# Shaping a nanobody against a DUF1902 protein

Our starting design is a 122-residue nanobody that finds no reliable modelled position on its target, a DUF1902 domain-containing protein from a Rhodothermaceae bacterium. Nothing here is measured: every structure and outcome is a prediction.

Target: MARTYSVTISVYEDGTLAITDSDITGLIIEVSSTEELLAELPRVASELLRLNHGLTDKEIAEAALIPQIIPVDDSVHQQITTALLSLPRQLGACVDHSHSPQYA

Starting nanobody: EVQLQASGGGFVQPGGSLRLSCAASGATFSPGPSGWFRQAPGKEREFVSAILVGNYELHYYADSVKGRFTISRDNSKNTVYLQMNSLRAEDTATYYCAWSDKGFGSYEDLYWGQGTQVTVSS

Numbering runs sequentially along each chain, and the nanobody's binding loops are CDR1, CDR2 and CDR3. All mutations are in the nanobody. Each mutant is built on the current lead, initially the starting design, and its mutations carry forward only if it takes the lead.

## Mutant 1: CDR2

Should we expect Gly54→Ala to boost binding?

Result: No, a decline is predicted. Alanine adds a methyl group and restricts the backbone, but neither design has a dependable pose, so contacts cannot explain the loss.

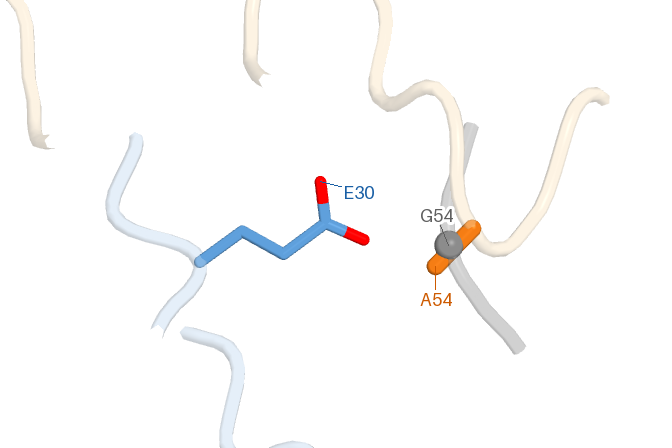
Gly54→Ala near target Glu30, with the old side chain gray, the new one orange and target residues blue. Here and below, any dashes link polar atoms that lie close in one sampled model; some don't hold up in repeat predictions, and the text doesn't count them.

## Mutant 2: CDR2 and CDR3

Would dropping Ala50→Val/Leu52→Asp/Gly54→Pro/Phe104→Leu from the panel mean missing a better binder?

Result: No, predicted binding declines. CDR2 gains a charge and a rigid proline while CDR3 loses an aromatic ring. Placement remains uncertain, and we cannot single out a cause.

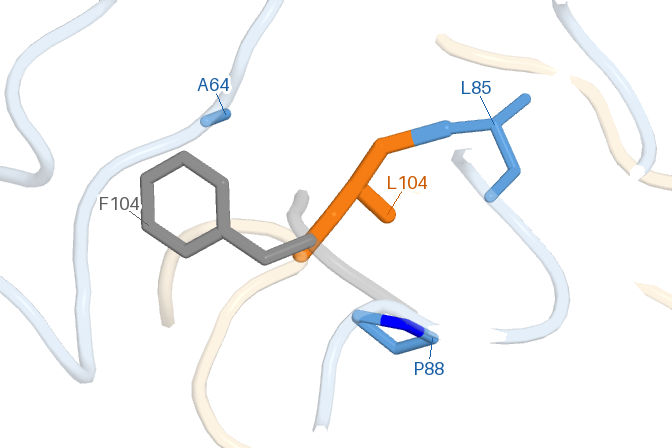
Phe104→Leu with target Ala64, Leu85 and Pro88.

## Mutant 3: CDR2 and CDR3

Does Asn55→Glu/Tyr56→Arg/Phe104→Val/Tyr107→Leu leave the target bound more firmly?

Result: No, less firmly in the model. Three aromatic side chains go and two charges arrive, with no trustworthy interface to interpret.

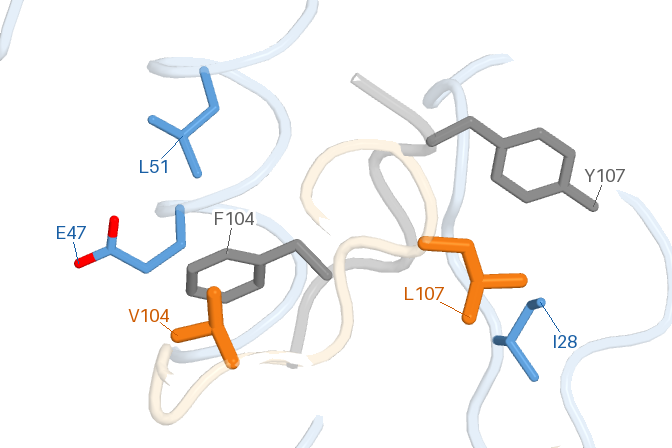
Phe104→Val and Tyr107→Leu with target Ile28, Glu47 and Leu51.

## Mutant 4: CDR1 and CDR2

Does Pro33→Val/Tyr56→Ser improve binding?

Result: No, it worsens predicted binding. Valine frees the CDR1 backbone and serine removes a ring from CDR2, but without a settled pose their effects remain unexplained.

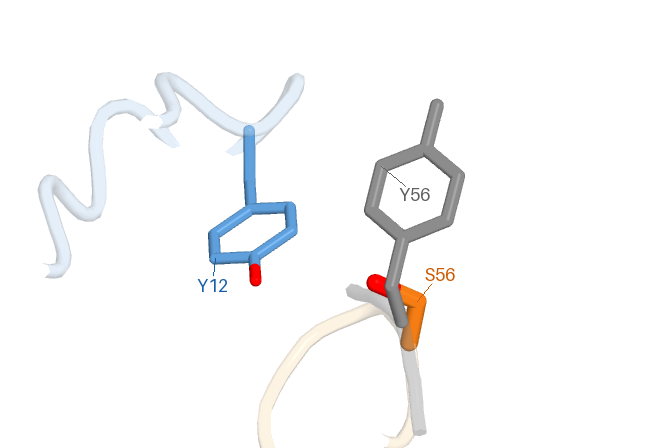
Tyr56→Ser with target Tyr12.

## Mutant 5: CDR2 and CDR3

Is Asn55→Lys/Gly105→Ser worse at binding than the current lead?

Result: No, it is predicted to be far better and takes the lead. A defined pose appears. Lys55 forms a salt bridge with target Asp14 and a backbone hydrogen bond to target Glu30, while Ser105 rests against Glu47 on a target helix. A positive charge plausibly suits this acidic surface, though we cannot divide the credit between the mutations.

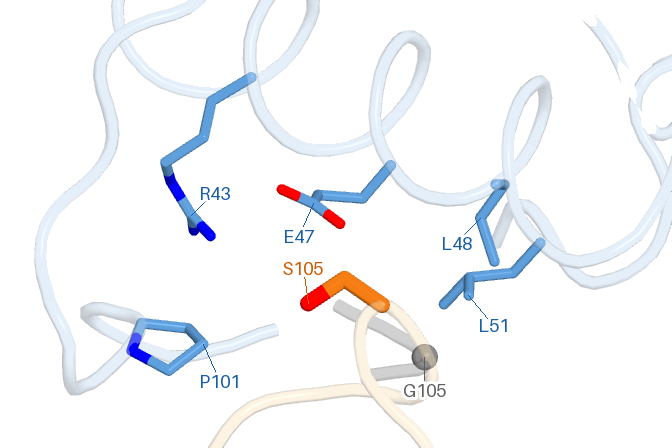
Gly105→Ser with target Arg43, Glu47, Leu48 and Leu51.

## Mutant 6: CDR2

Is Gly54→Pro a stronger or weaker binder than the current lead?

Result: Far weaker, by prediction. Gly54 only brushes target Glu30, yet with proline the pose dissolves. Proline fixes a backbone angle and lacks an amide hydrogen, which may disrupt the loop beside Lys55.

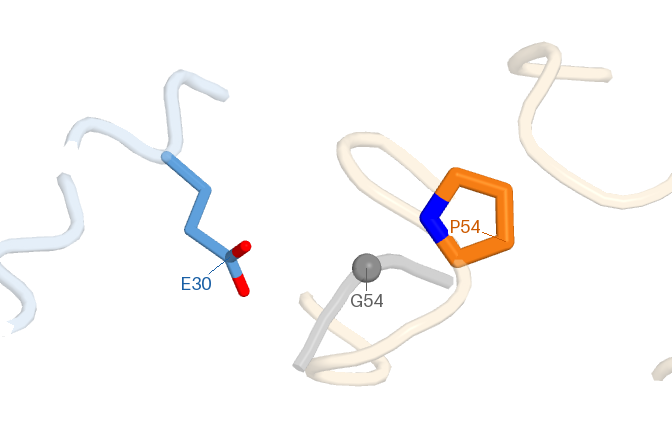
Gly54→Pro with target Glu30.

## Mutant 7: CDR2 and CDR3

Should we expect a boost from Val53→Arg/Gly103→Ile/Phe104→Tyr/Ser106→Ala?

Result: No, expect a steep decline. Val53 has no lasting contact in the lead, and the other three merely graze target Ala104, Leu48 and Leu51, respectively. The mutant loses its defined pose, which those faint contacts do not explain.

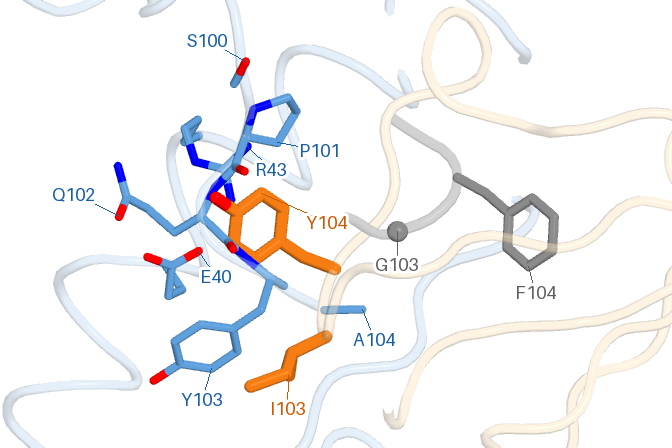
Phe104→Tyr and Gly103→Ile with target Glu40, Arg43, Tyr103 and Ala104.

## Mutant 8: CDR2 and CDR3

If we set aside Leu58→Ile/Asp101→Arg, do we miss a better binder?

Result: No, predicted binding falls sharply. Position 58 moves its packing from target Ala18 to Glu30, and position 101 loses a faint contact with target Tyr103. The nanobody shifts, bringing its Glu108 close to target Glu47, and repulsion between these acids may contribute.

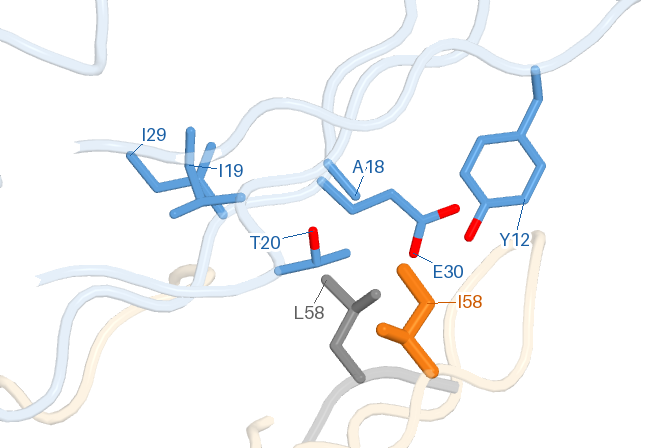
Leu58→Ile with target Tyr12, Ala18, Thr20 and Glu30.

## Mutant 9: CDR3

Does Asp109→Phe hold the target more firmly than the current lead does?

Result: No, less firmly in the model. Neither side chain keeps a contact, so the effect seems indirect. The pose moves, and nanobody Tyr107 gains packing on target Leu48 while Ser105 leaves target Glu47.

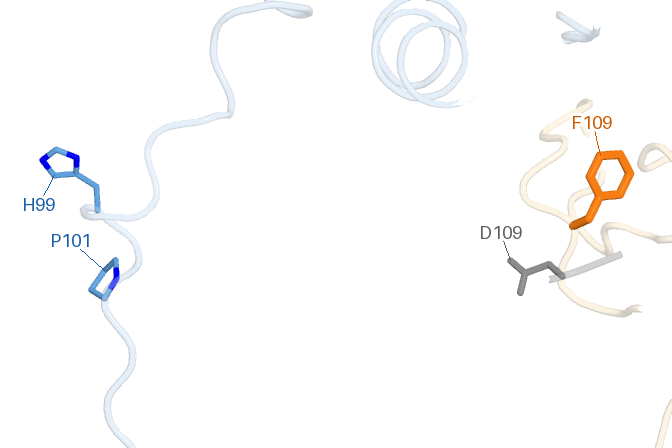
Asp109→Phe with target His99 and Pro101.

## Mutant 10: CDR2 and CDR3

Does Gly54→His/Tyr56→Gln/His59→Phe/Lys102→Met improve binding?

Result: No, predicted binding is much worse, and no reliable pose survives. In the lead, Tyr56 lies against target Tyr12, Asp14 and Thr16, hydrogen-bonds to Asp14 and reaches Glu30 with a backbone hydrogen bond. The other three positions hardly touch the target, making the lost tyrosine a likely, though unproven, cause.

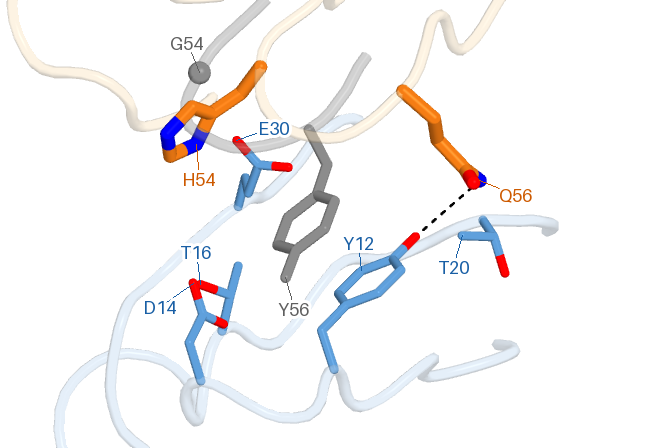
Tyr56→Gln and Gly54→His with target Tyr12, Asp14, Thr16 and Glu30.

## Mutant 11: CDR3

Is Gly103→Ile worse at binding than the current lead?

Result: Yes, it is predicted to be worse. Glycine skims target Ala104, whereas isoleucine finds no steady partner. As the pose shifts, Lys55 gains packing on target Asp14 and Ser105 loses target Glu47. Branching so near the backbone may suit this loop poorly.

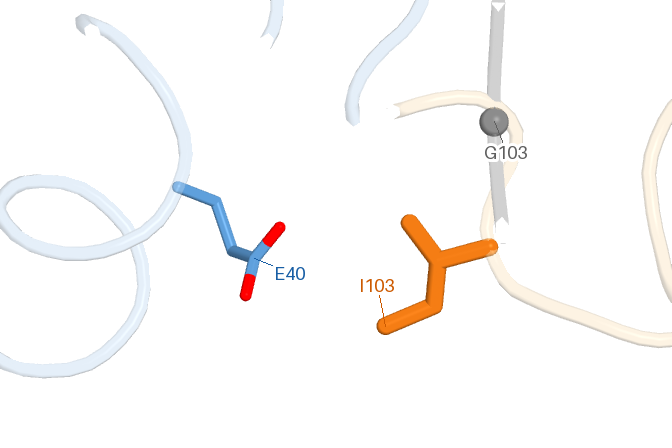
Gly103→Ile with target Glu40.

## Mutant 12: CDR2 and CDR3

Is His59→Val/Ser105→Ile a stronger or weaker binder?

Result: Weaker, the model suggests. Position 59 gives up a light touch on target Ile28, and position 105 moves from target Glu47 to Ile28 in a shifted pose. Pairing two isoleucines looks favorable, but apparently does not offset the other changes.

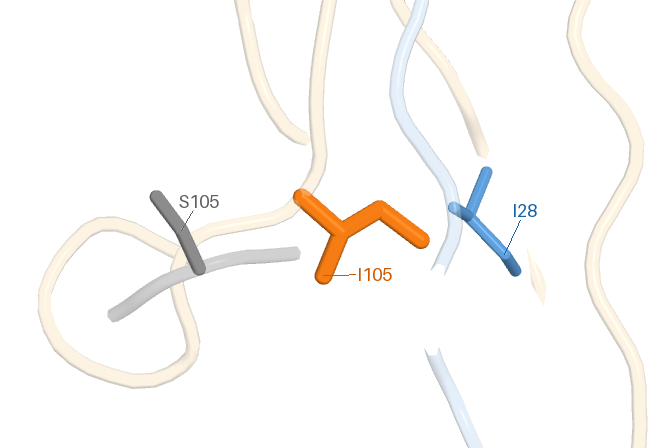
Ser105→Ile with target Ile28.

## Mutant 13: CDR2

Should we expect Leu52→Lys to boost binding?

Result: No, expect a decline. Leucine packs against target Ile28 and Ile29, while lysine keeps only Ile28 and the pose moves. Although the target is acidic, this hydrophobic stretch of strand probably prefers an uncharged partner.

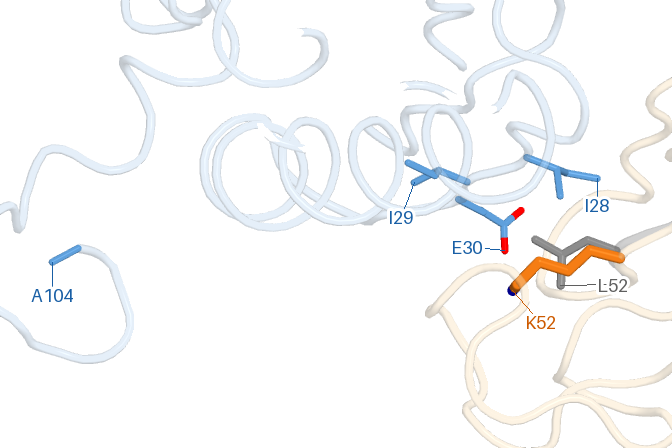
Leu52→Lys with target Ile28, Ile29 and Glu30.

## Mutant 14: CDR1

Would leaving out Pro33→Val mean missing a better binder?

Result: Yes, it is predicted to bind better and becomes the current lead. Proline only grazes target Ile28 and Ala104. Valine packs against Ile28, and nanobody framework residue Phe47 joins it. This hydrophobic cluster seems to outweigh the contacts lost by Leu58 with target Ala18 and Ser105 with target Glu47. The same mutation appears in mutant 4, but alongside Tyr56→Ser and without a defined pose.

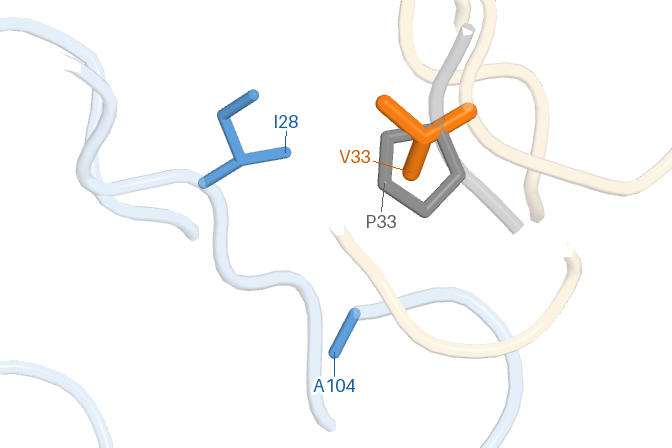
Pro33→Val with target Ile28 and Ala104.

## Mutant 15: CDR2

Does Gly54→Ser/Lys55→Arg leave the target bound more firmly?

Result: No, far less firmly in the model. Ser54 turns a faint contact with target Glu30 into a hydrogen bond, and Arg55 forms a salt bridge with target Asp14. However, positions 55 and 56 both lose their backbone hydrogen bonds to Glu30, which may matter more than the new bonds.

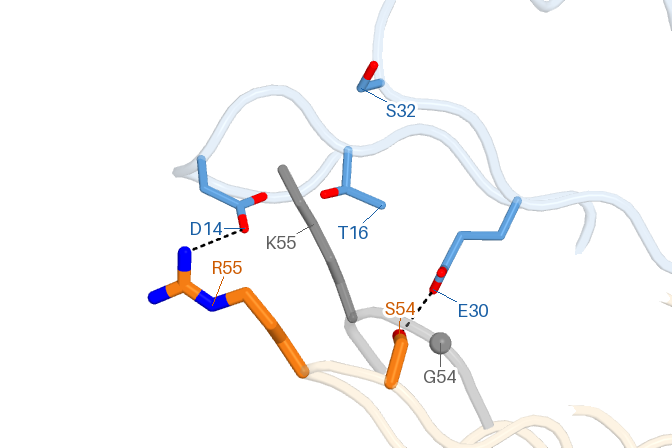
Lys55→Arg and Gly54→Ser with target Asp14, Thr16, Glu30 and Ser32.

## Mutant 16: CDR2

Does Tyr56→Arg improve binding?

Result: No, it makes predicted binding much worse. Arginine still touches target Tyr12 and forms a salt bridge with Asp14, but loses tyrosine's packing on Asp14 and Thr16 and the backbone hydrogen bond to Glu30. A matching charge seems a poor substitute for a flat ring with a hydroxyl.

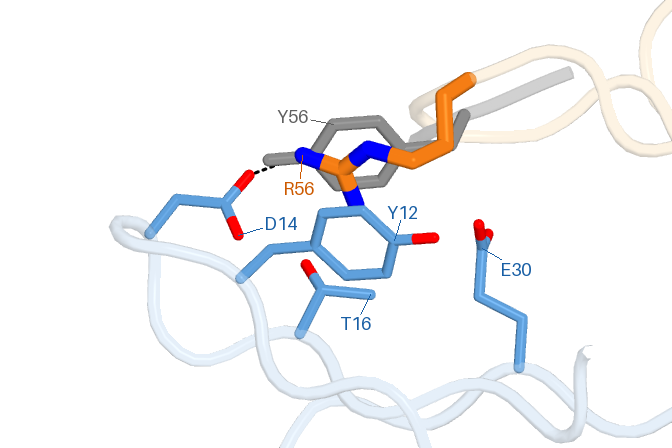
Tyr56→Arg with target Tyr12, Asp14, Thr16 and Glu30.

## Mutant 17: CDR1 and CDR3

Is Gly32→Ala/Phe104→Gly worse at binding than the current lead?

Result: Yes, far worse by prediction, and the pose becomes uncertain. Gly32 has no steady contact in the lead, whereas Phe104 packs on target Ile28. Removing that ring probably weakens the hydrophobic cluster, though Ala32 may also contribute.

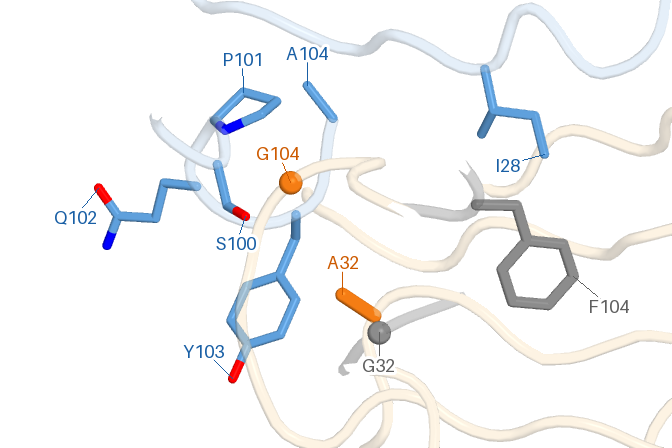
Phe104→Gly and Gly32→Ala with target Ile28, Tyr103 and Ala104.

## Mutant 18: CDR2

Is Leu58→Tyr a stronger or weaker binder?

Result: Stronger in the model, so it takes the lead. Leucine barely reaches target Tyr12, Ala18, Thr20 and Glu30. Tyrosine packs against all four and hydrogen-bonds to Glu30, suggesting that its longer, polar-tipped ring better spans these strands.

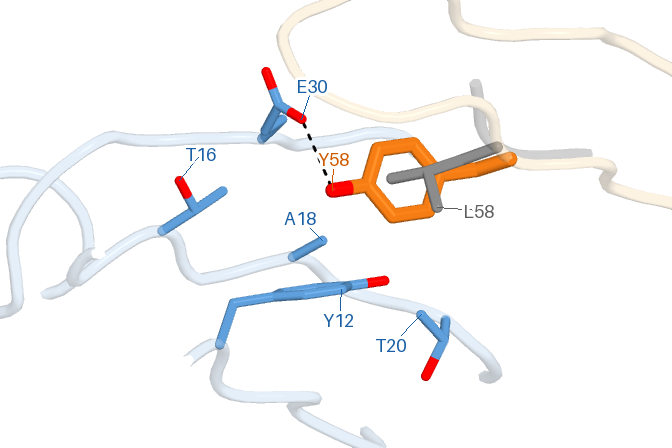
Leu58→Tyr with target Tyr12, Ala18, Thr20 and Glu30.

## Mutant 19: CDR2 and CDR3

Should we expect a boost from Gly54→Arg/Tyr58→Asn/Gly103→Phe/Phe104→Tyr?

Result: Yes, a boost is predicted, and this mutant takes the lead. Where glycine only brushed target Glu30, Arg54 packs against it, hydrogen-bonds to its backbone and forms a salt bridge with target Glu36. Asn58 trades tyrosine's broad contacts for a hydrogen bond to target Tyr12.

Position 103, previously without a partner, now pairs its backbone with that of target Glu30, and position 104 moves from target Ile28 to Ile29 and Val44. Leu52 gains packing on target Ile29, while Ser105 hydrogen-bonds to the backbone of target Gly26 and Ile28. CDR3 appears to settle along the strand's edge, but no single mutation can claim the gain.

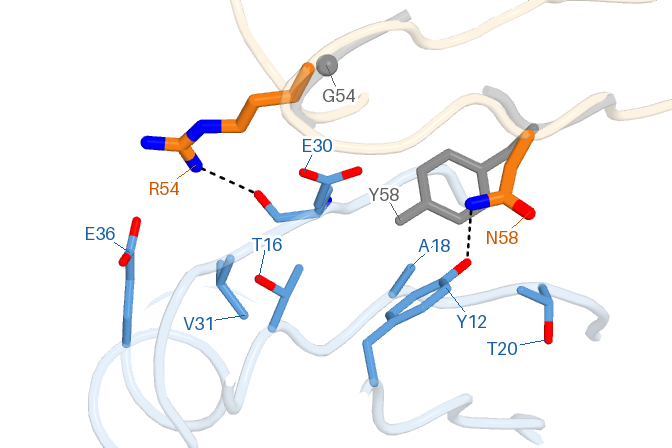
Tyr58→Asn and Gly54→Arg with target Tyr12, Glu30 and Glu36.

## What this target wants

Mutant 19 is the best design overall, with a confidently modelled interface and far better predicted binding than the start. It carries Pro33→Val/Gly54→Arg/Asn55→Lys/Leu58→Asn/Gly103→Phe/Phe104→Tyr/Gly105→Ser.

Final nanobody: EVQLQASGGGFVQPGGSLRLSCAASGATFSPGVSGWFRQAPGKEREFVSAILVRKYENHYYADSVKGRFTISRDNSKNTVYLQMNSLRAEDTATYYCAWSDKFYSSYEDLYWGQGTQVTVSS

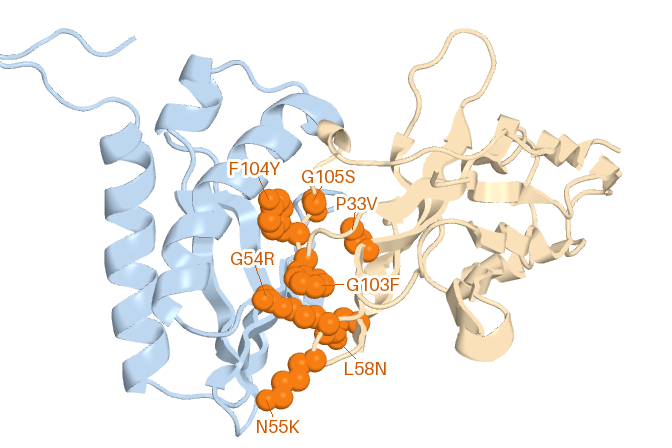
The final complex, with the target pale blue, the nanobody pale orange and side chains that differ from the start as orange spheres.

The predictions favor a binder centered on target Ile28, Ile29 and Glu30. Nanobody Val33, Phe47 and Leu52 cover Ile28 with hydrophobic side chains, and aromatic Tyr104 meets Ile29 and Val44. Backbone hydrogen bonds from nanobody positions 55, 56, 103 and 105 secure the same stretch.

Around this core, they favor positive charges placed beside target acids: Arg54 with Glu36, Lys55 with Asp14 and framework Lys66 with Asp21. Nanobody position 56 does best with tyrosine, while 58 accommodates a hydrogen-bonding tyrosine or, with accompanying mutations, asparagine. Framework Tyr60 adds packing and a hydrogen bond at target Ile19, and nanobody Tyr107 packs on target Leu48 and hydrogen-bonds to Asn52.

The predictions disfavor lysine at nanobody position 52, proline at 54, arginine at 56, isoleucine at 103 and phenylalanine at 109. Above all, they warn against gaining a salt bridge at the cost of close packing or the backbone hydrogen bonds to target Glu30.